The target is 7-carboxy-7-deazaguanine synthase (QueE) from Hyperthermus butylicus.

Target sequence: MSRSARRKTSALNTVLRVVEVFASIQGEGPFTGTYSVFVRLAGCNLRCPFCDTRYAWSLEAGKPLGVEELVEEIARYEPSLVVITGGEPLLQRHPLNSLVEGLESLGLRVQLETNGILPAPARDEQLWRVYHVVSPKDVPVRVPGAKLHPSWVDYARATGRAWFKFLVANEQHVREVAEYVAKLGIPRSRVYIMPLTPEKLDMKELLELHSRIASLAVKWRLNFSPRLHLLVQLP

Starting minibinder: SDEFKKRFEEVVRKMEELIRRYEETGDEKYLEEALRLAEEAVRLARESGDPELISEALSLLSIALWKWYELTGDPEYLEEADRVLEEAWKIEEEH

Co-folded model of the target and the binder:
């Protein structure tokens, strides 16, 4: 059944495809440890072999939810941080800007997680004012097609609201990250290295990997990100 | 080769701008043209033989197909979006 462009535009502005909404602790990056509500959006423009949220890849994985209803659901958790993640949330950019507007009107703090393939926010977008953790997938583990859009570095410089997070397994990976961020002009204060965790680690091995990567972060003067939620066995 | 890549990048830039204009205005003509450019980007990428360009073009095509599904409600566009992403992933896995 066909609808007028005006009516479909209205629906597109107010509906997101959402895989899940849940409360937990932000386990990664600059806001590690914060009581958060996670909103996982459907659809991803990559199929990374190391992705731990493969169930969000499919566009069909999400249920359509109205933005106003979603804002009310999120608010009931009384979060200290709203983490918008996915798949790749920027695939649903326009209704995402509407969600951010609603969350900000309630004074809720928002962080976006993105692979950085799609451009950084423009100054007139609601997304301009939120925090972003950008995880480029072209270094050190190269995923073809995962080219970081150059606007993210400009955005980080202009606003101070973006950080860059990289999965690493060893010192060679850390060296590659260091060379990459130096080439792009990303200051070390905006860079996190995080353990690339294989699926089959016991808790002792997981802690040892964290220790090794944290030691490398100190050696290379980069920020360290744990995967805290894995260490404390939260979602 | 350099001329091929420059043309590819120009097509992608135009496609991204058209999608943004569609999201701002609701005028489906922008999305129709974005879908056409996404298909052209795939043609160009396949002609180049470059696996990285092919994977990138397919991922961009999936974005246009997703938006078209949102506009029309036609599940064939959602199914096609998933198919092109699966192809892109297989290419990435192989290379």
């Amino acid at each position: 059944m066909s609808r007028s462009a005006r009516r479909k535009t209205s629906a597109l502005n107010t509906v997101l495809r959402v895989v899940e909404v849940f409360a937990s602790i932000q386990g990664e990056g600059p806001f590690t440890g914060t009581y958060s509500v996670f909103v996982r959006l459907a659809g991803c423009n990559l199929r990374c072999p190391f992705c731990d949220t493969r169930y969000a890849w499919s566009l069909e994985a999400g249920k359509p939810l109205g933005v106003e209803e979603l804002v009310e659901e999120i608010a009931r958790y009384e979060p200290s941080l709203v983490v918008i993640t996915g798949g790749e949330p920027l695939l649903q950019r326009h209704p995402l800007n509407s969600l951010v507007e609603g969350l900000e009107s309630l004074g809720l703090r928002v962080q976006l997680e993105t692979n950085g393939i799609l451009p950084a926010p423009a100054r007139d977008e609601q997304l301009w004012r939120v925090y972003h953790v950008v995880s480029p997938k072209d270094v050190p583990v190269r995923v073809p097609g995962a080219k970081l859009h150059p606007s993210w570095v400009d955005y980080a410089r202009a606003t101070g609201r973006a950080w860059f997070k990289f999965l690493v397994a060893n010192e060679q990976h850390v060296r590659e990250v260091a060379e990459y961020v130096a080439k792009l002009g990303i200051p070390r204060s905006r860079v996190y290295i995080m353990p690339l965790t294989p699926e089959k680690l016991d808790m002792k091995e997981l802690l040892e990997l964290h220790s090794r990567i944290a030691s490398l972060a100190v050696k290379w003067r980069l920020n360290f990100s744990p995967r805290l939620h894995l260490l404390v066995q939260l979602p | 080769s350099d001329e091929f890549k420059k043309r590819f990048e120009e097509v992608v830039r135009k496609m991204e701008e058209l999608i943004r204009r569609y999201e701002e205005t609701g005028d489906e003509k922008y999305l129709e043209e974005a879908l056409r450019l996404a298909e052209e980007a795939v043609r160009l990428a396949r002609e180049s033989g470059d696996p990285e360009l092919i994977s990138e073009a397919l991922s961009l095509l999936s974005i246009a197909l997703w938006k078209w599904y949102e506009l029309t409600g036609d599940p064939e566009y959602l199914e096609e979006a998933d198919r092109v992403l699966e192809e892109a992933w297989k290419i990435e896995e192989e290379h």

All structures and binding outcomes here come from computation, not measurement.

Q: What does E16L/S59N/E92W do to the starting binder, the initial reference?

A: It is computed to make no difference. The substitutions fall in helices 1, 3 and 4, but neither design docks convincingly, leaving no contacts to compare.

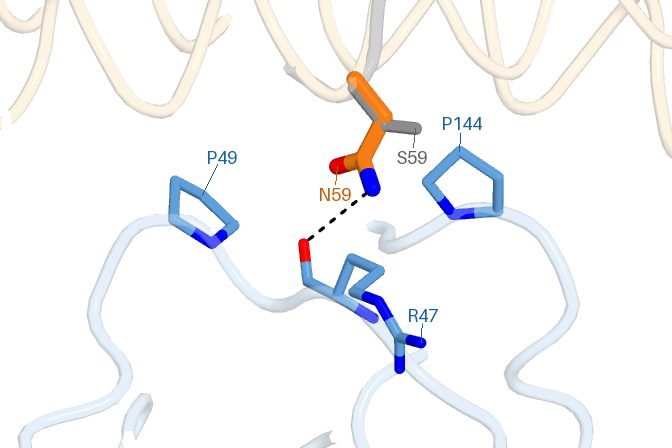
S59N near target Arg47, Pro49 and Pro144, with the old binder overlaid on the new pose (old side chain gray, new orange, target blue). Each close-up shows one of several predicted models, with close polar atoms joined by dashes; the description keeps to bonds found in a majority of the models.

Q: How does W66L/E70L/E92W fare?

A: This mutant is computed to be highly favorable and becomes the reference. A defined pose appears: on helix 3, Leu66 rests against target Leu59 and Leu91, and Leu70 joins it at Leu59. Trp92 on helix 4 covers target Pro144. The hydrophobic patch plausibly prefers leucines to a bulky ring and a charge, though no substitution is isolated.

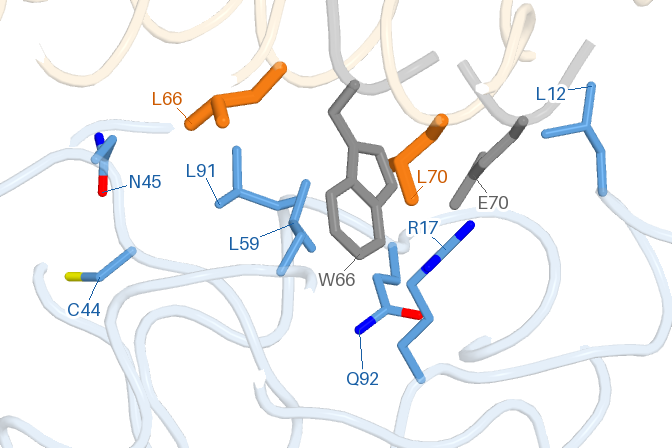
W66L/E70L with target Asn45, Leu59 and Leu91.

Q: What follows from S62N/I63K/L66K/T72Y, all in helix 3?

A: The set is computed to be strongly unfavorable. In the reference, Ile63 lies against target Asn45 and Leu118, and Leu66 against the leucine patch; the mutant has no reliable placement. Burying lysine charges there is a likely cause.

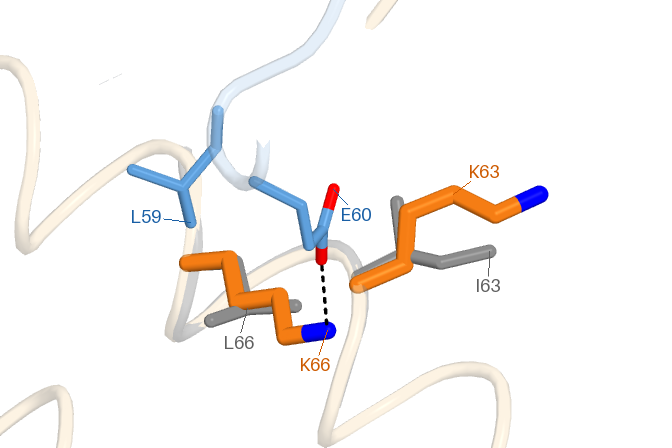
L66K/I63K near target Leu59 and Glu60, with the old binder overlaid on the new pose.

Q: What about E16L/S59N/K67L/L71K?

A: Computed to be highly favorable, it becomes the reference. Binder Ser59 simply rested on target Gly145; Asn59 adds hydrogen bonds to target Asn45, including its backbone, which may explain the gain. Binder Leu16, like Glu16, only grazes target His149, Leu67 gives up a hydrogen bond to target Leu91, and Lys71 loses faint contacts. Elsewhere, binder Glu23 gains a salt bridge to target Arg93, while binder Glu56 loses one to Lys147.

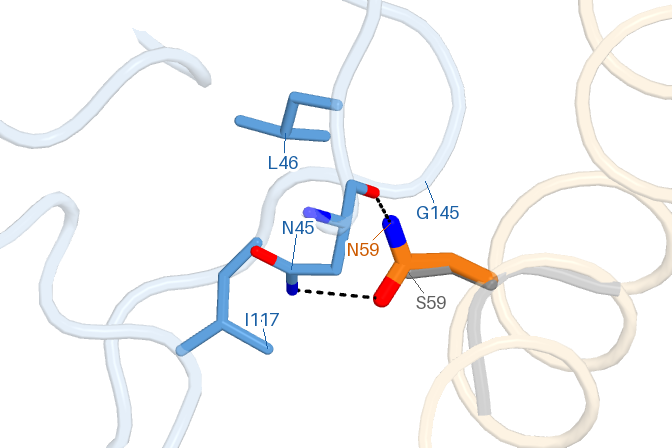
S59N with target Asn45 and Gly145.

Q: How does E56Y/L60M compare?

A: The pair is computed to be neutral, so the reference stays. On helix 3, Tyr56 sits more fully against target Gly145 and Lys147 than glutamate did, and Met60 newly brushes target Ile117. More contact need not improve predicted binding.

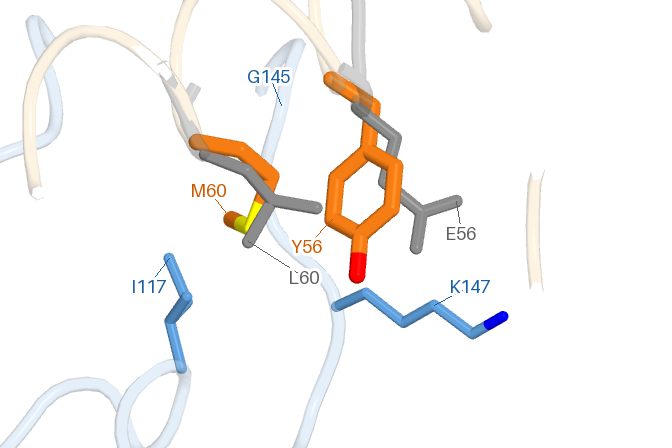
E56Y/L60M with target Ile117, Gly145 and Lys147.

Q: What is the effect of E23M/S62N?

A: Essentially none is computed. Met23 on helix 1 forfeits the salt bridge to target Arg93 but reaches Leu118 and His94, and binder Asn62 hydrogen-bonds to the backbone of target Asn45, which serine only skimmed. Helix 4 loses some packing, so gains and losses may cancel.

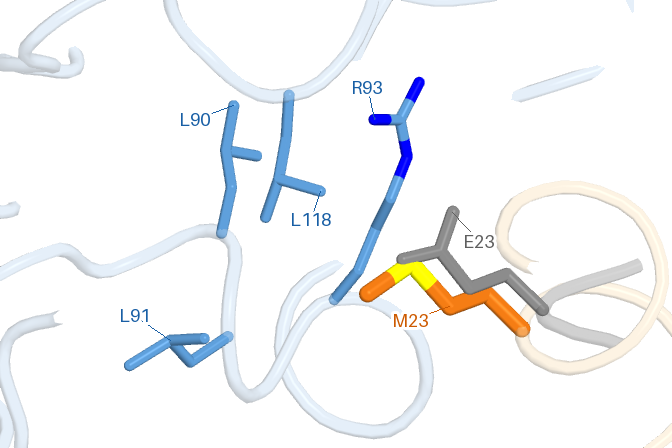
E23M with target Arg93 and Leu118.

Q: What does A88S do in helix 4?

A: It is computed to be neutral. Alanine's glancing contact with target Pro144 disappears, suggesting that it contributes little.

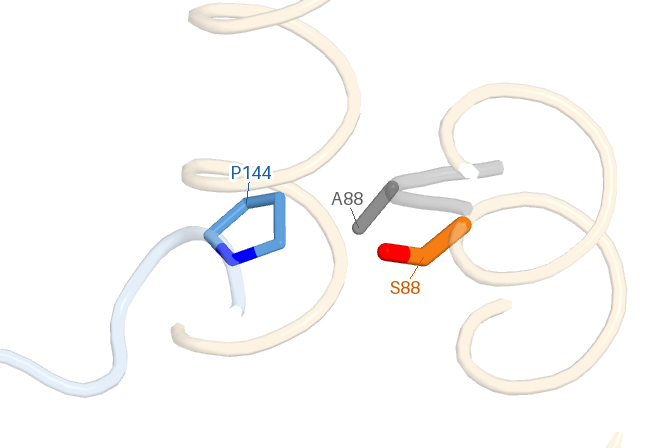
A88S with target Pro144.

Q: How does L16F/L78F perform?

A: The mutant is computed to be slightly favorable and is the new reference. Where Leu16 hardly reached target His149, Phe16 lies against Leu118, Pro119 and His149, a surface that plausibly suits a broad ring. Binder residue 78 shifts from target Glu60 to Ser58, and binder Arg20 gains a salt bridge to Asp124.

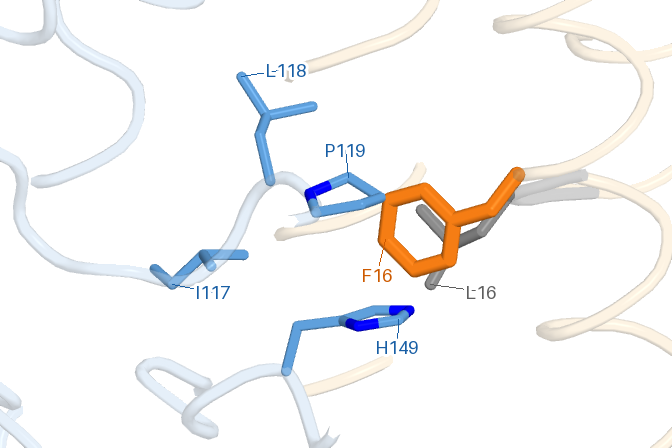
L16F with target Leu118, Pro119 and His149.

Q: And F16L/S62N/F78L?

A: Little change is computed, and the reference holds. Binder Leu16 only skims the surface phenylalanine covered, Asn62 stays marginal at target Asn45, and Leu78 returns to target Glu60. New salt bridges to target Arg142 and Lys147 may compensate, but any advantage of Phe16 over leucine looks small.

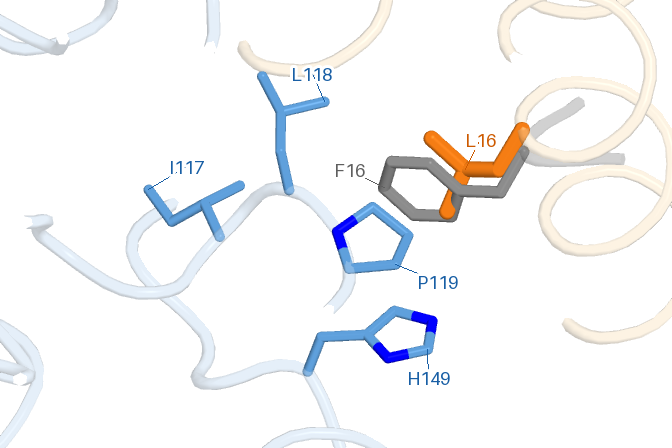
F16L with target Leu118, Pro119 and His149.

Q: What happens with S55F?

A: This single substitution is computed to be strongly unfavorable. Ser55 on helix 3 sits against target Pro144, and with phenylalanine no credible pose remains. There is probably no room for the ring.

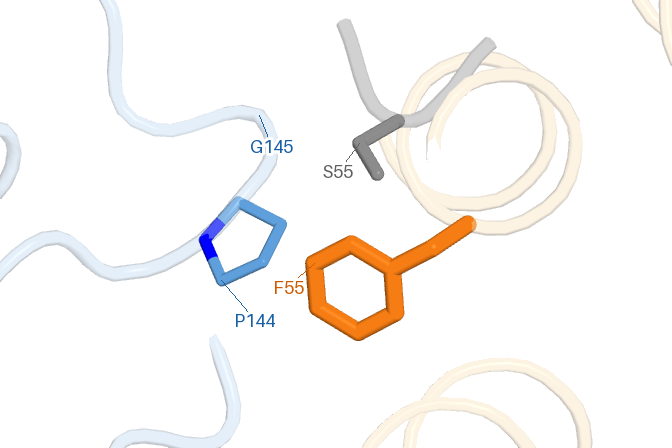
S55F with target Pro144 and Gly145.

Q: What does F78L do alone?

A: It is computed to be neutral and is not kept. This helix 4 position trades target Ser58 for Glu60, apparently accepting either hydrophobic side chain.

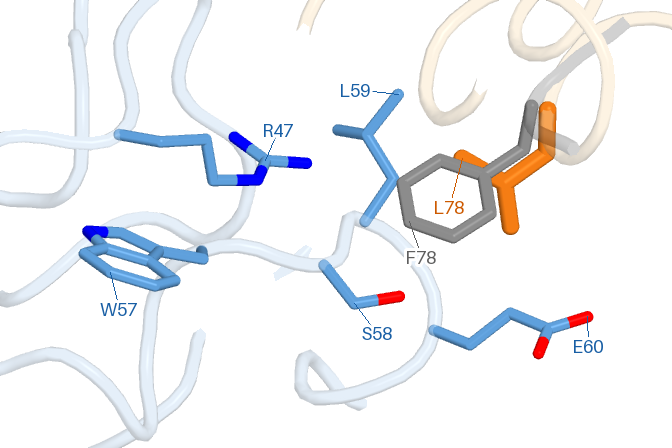
F78L with target Ser58 and Glu60.

Q: Where does R13E/E24R/E56Q stand?

A: It is computed to be level with the reference, which remains. Binder Arg24 turns a like-charge approach to target Asp124 into a salt bridge, Gln56 keeps the packing against target Lys147, and Glu13 newly grazes target His149. The better charge pairing brings no evident net benefit.

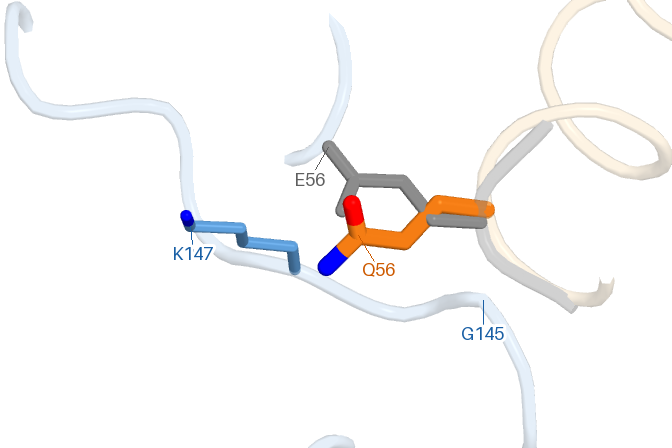
E56Q with target Gly145 and Lys147.

Q: What comes of R13E/F78L?

A: The combination is computed to be slightly favorable and becomes the reference. Glu13 on helix 1 brushes target His149, whereas arginine had no lasting contact, and Leu78 again moves from target Ser58 to Glu60. F78L alone was neutral, which hints at R13E or the pairing, but the contacts do not explain the gain.

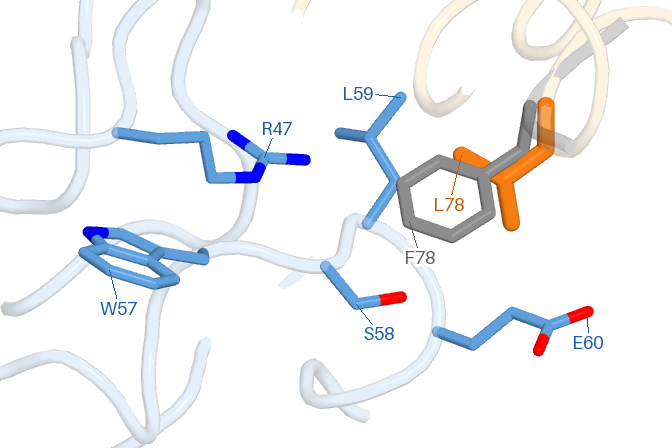
F78L with target Arg47, Ser58 and Glu60.

Q: How does E13R/F16E/A88Q turn out?

A: It is computed to be strongly unfavorable. Binder Glu16 loses the ring's packing on target Leu118 and Pro119 and scarcely reaches His149. Binder Arg13 falls out of contact, while Gln88 gains a hydrogen bond to the backbone of target Pro144. Putting a charge beside a largely nonpolar surface is the likeliest cause, though it is not isolated.

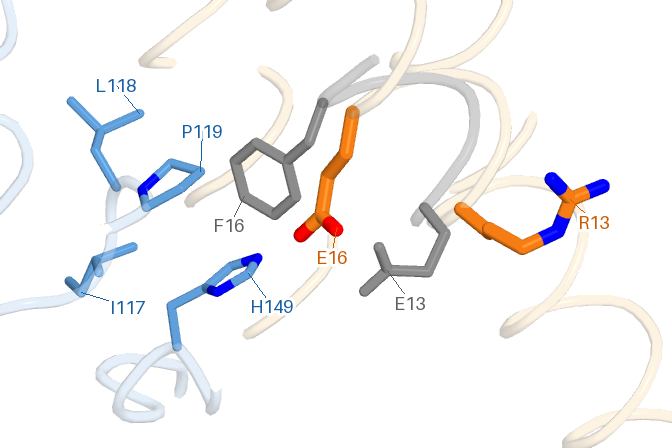
F16E/E13R with target Leu118, Pro119 and His149.

Q: What results from E24D/S55H?

A: The pair is computed to be unfavorable. Binder Asp24 loses glutamate's salt bridge to target Arg3, its backbone bonding to Arg7 instead. Binder His55 still meets target Pro144, but may crowd it, as S55F suggests. Either substitution could be responsible.

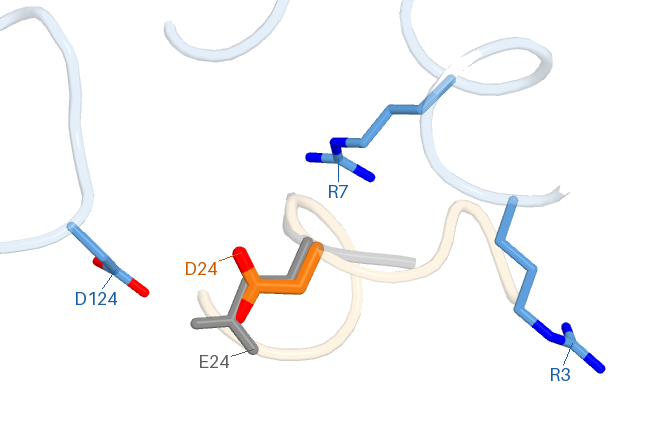
E24D with target Arg3, Arg7 and Asp124.

The best design overall carries R13E/E16F/S59N/W66L/K67L/E70L/L71K/E92W. It is computed to be far more favorable than the start, with a confidently modelled interface.

Final sequence: SDEFKKRFEEVVEKMFELIRRYEETGDEKYLEEALRLAEEAVRLARESGDPELISEALNLLSIALLLWYLKTGDPEYLEEADRVLEEAWKIWEEH

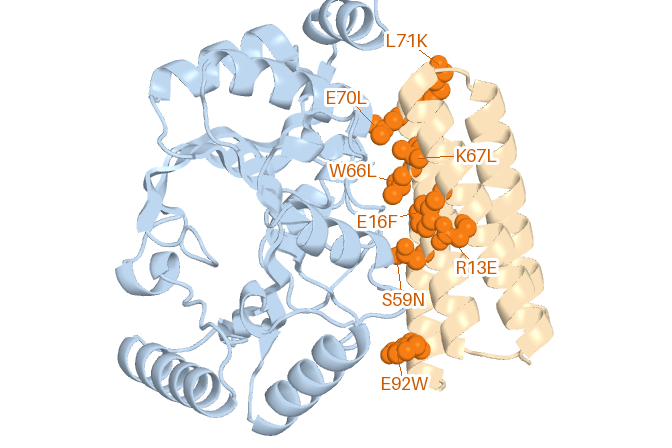
The final complex, with the target pale blue, the binder pale orange and side chains differing from the start as orange spheres.

The predictions favor a binder whose helix 3 supplies hydrophobic Ile63, Leu66 and Leu70 to target Leu118, Leu91 and Leu59, with Asn59 hydrogen-bonding to target Asn45 and a small residue at 55 against target Pro144. On helix 4, Trp89 and Trp92 cover target Pro49 and Pro144 between them, while Asp82 and Leu85 engage target Arg47; of these, only position 92 was varied. On helix 1, they favor a hydrophobic residue at 16, perhaps phenylalanine by a narrow margin, facing target Leu118, Pro119 and His149.

Binder positions 23, 56 and 78 tolerate the alternatives tried, and extra salt bridges do not reliably improve predicted binding. The predictions argue against bulk at 55 and, less certainly because those substitutions came in groups, against lysine at 63 or 66 and glutamate at 16.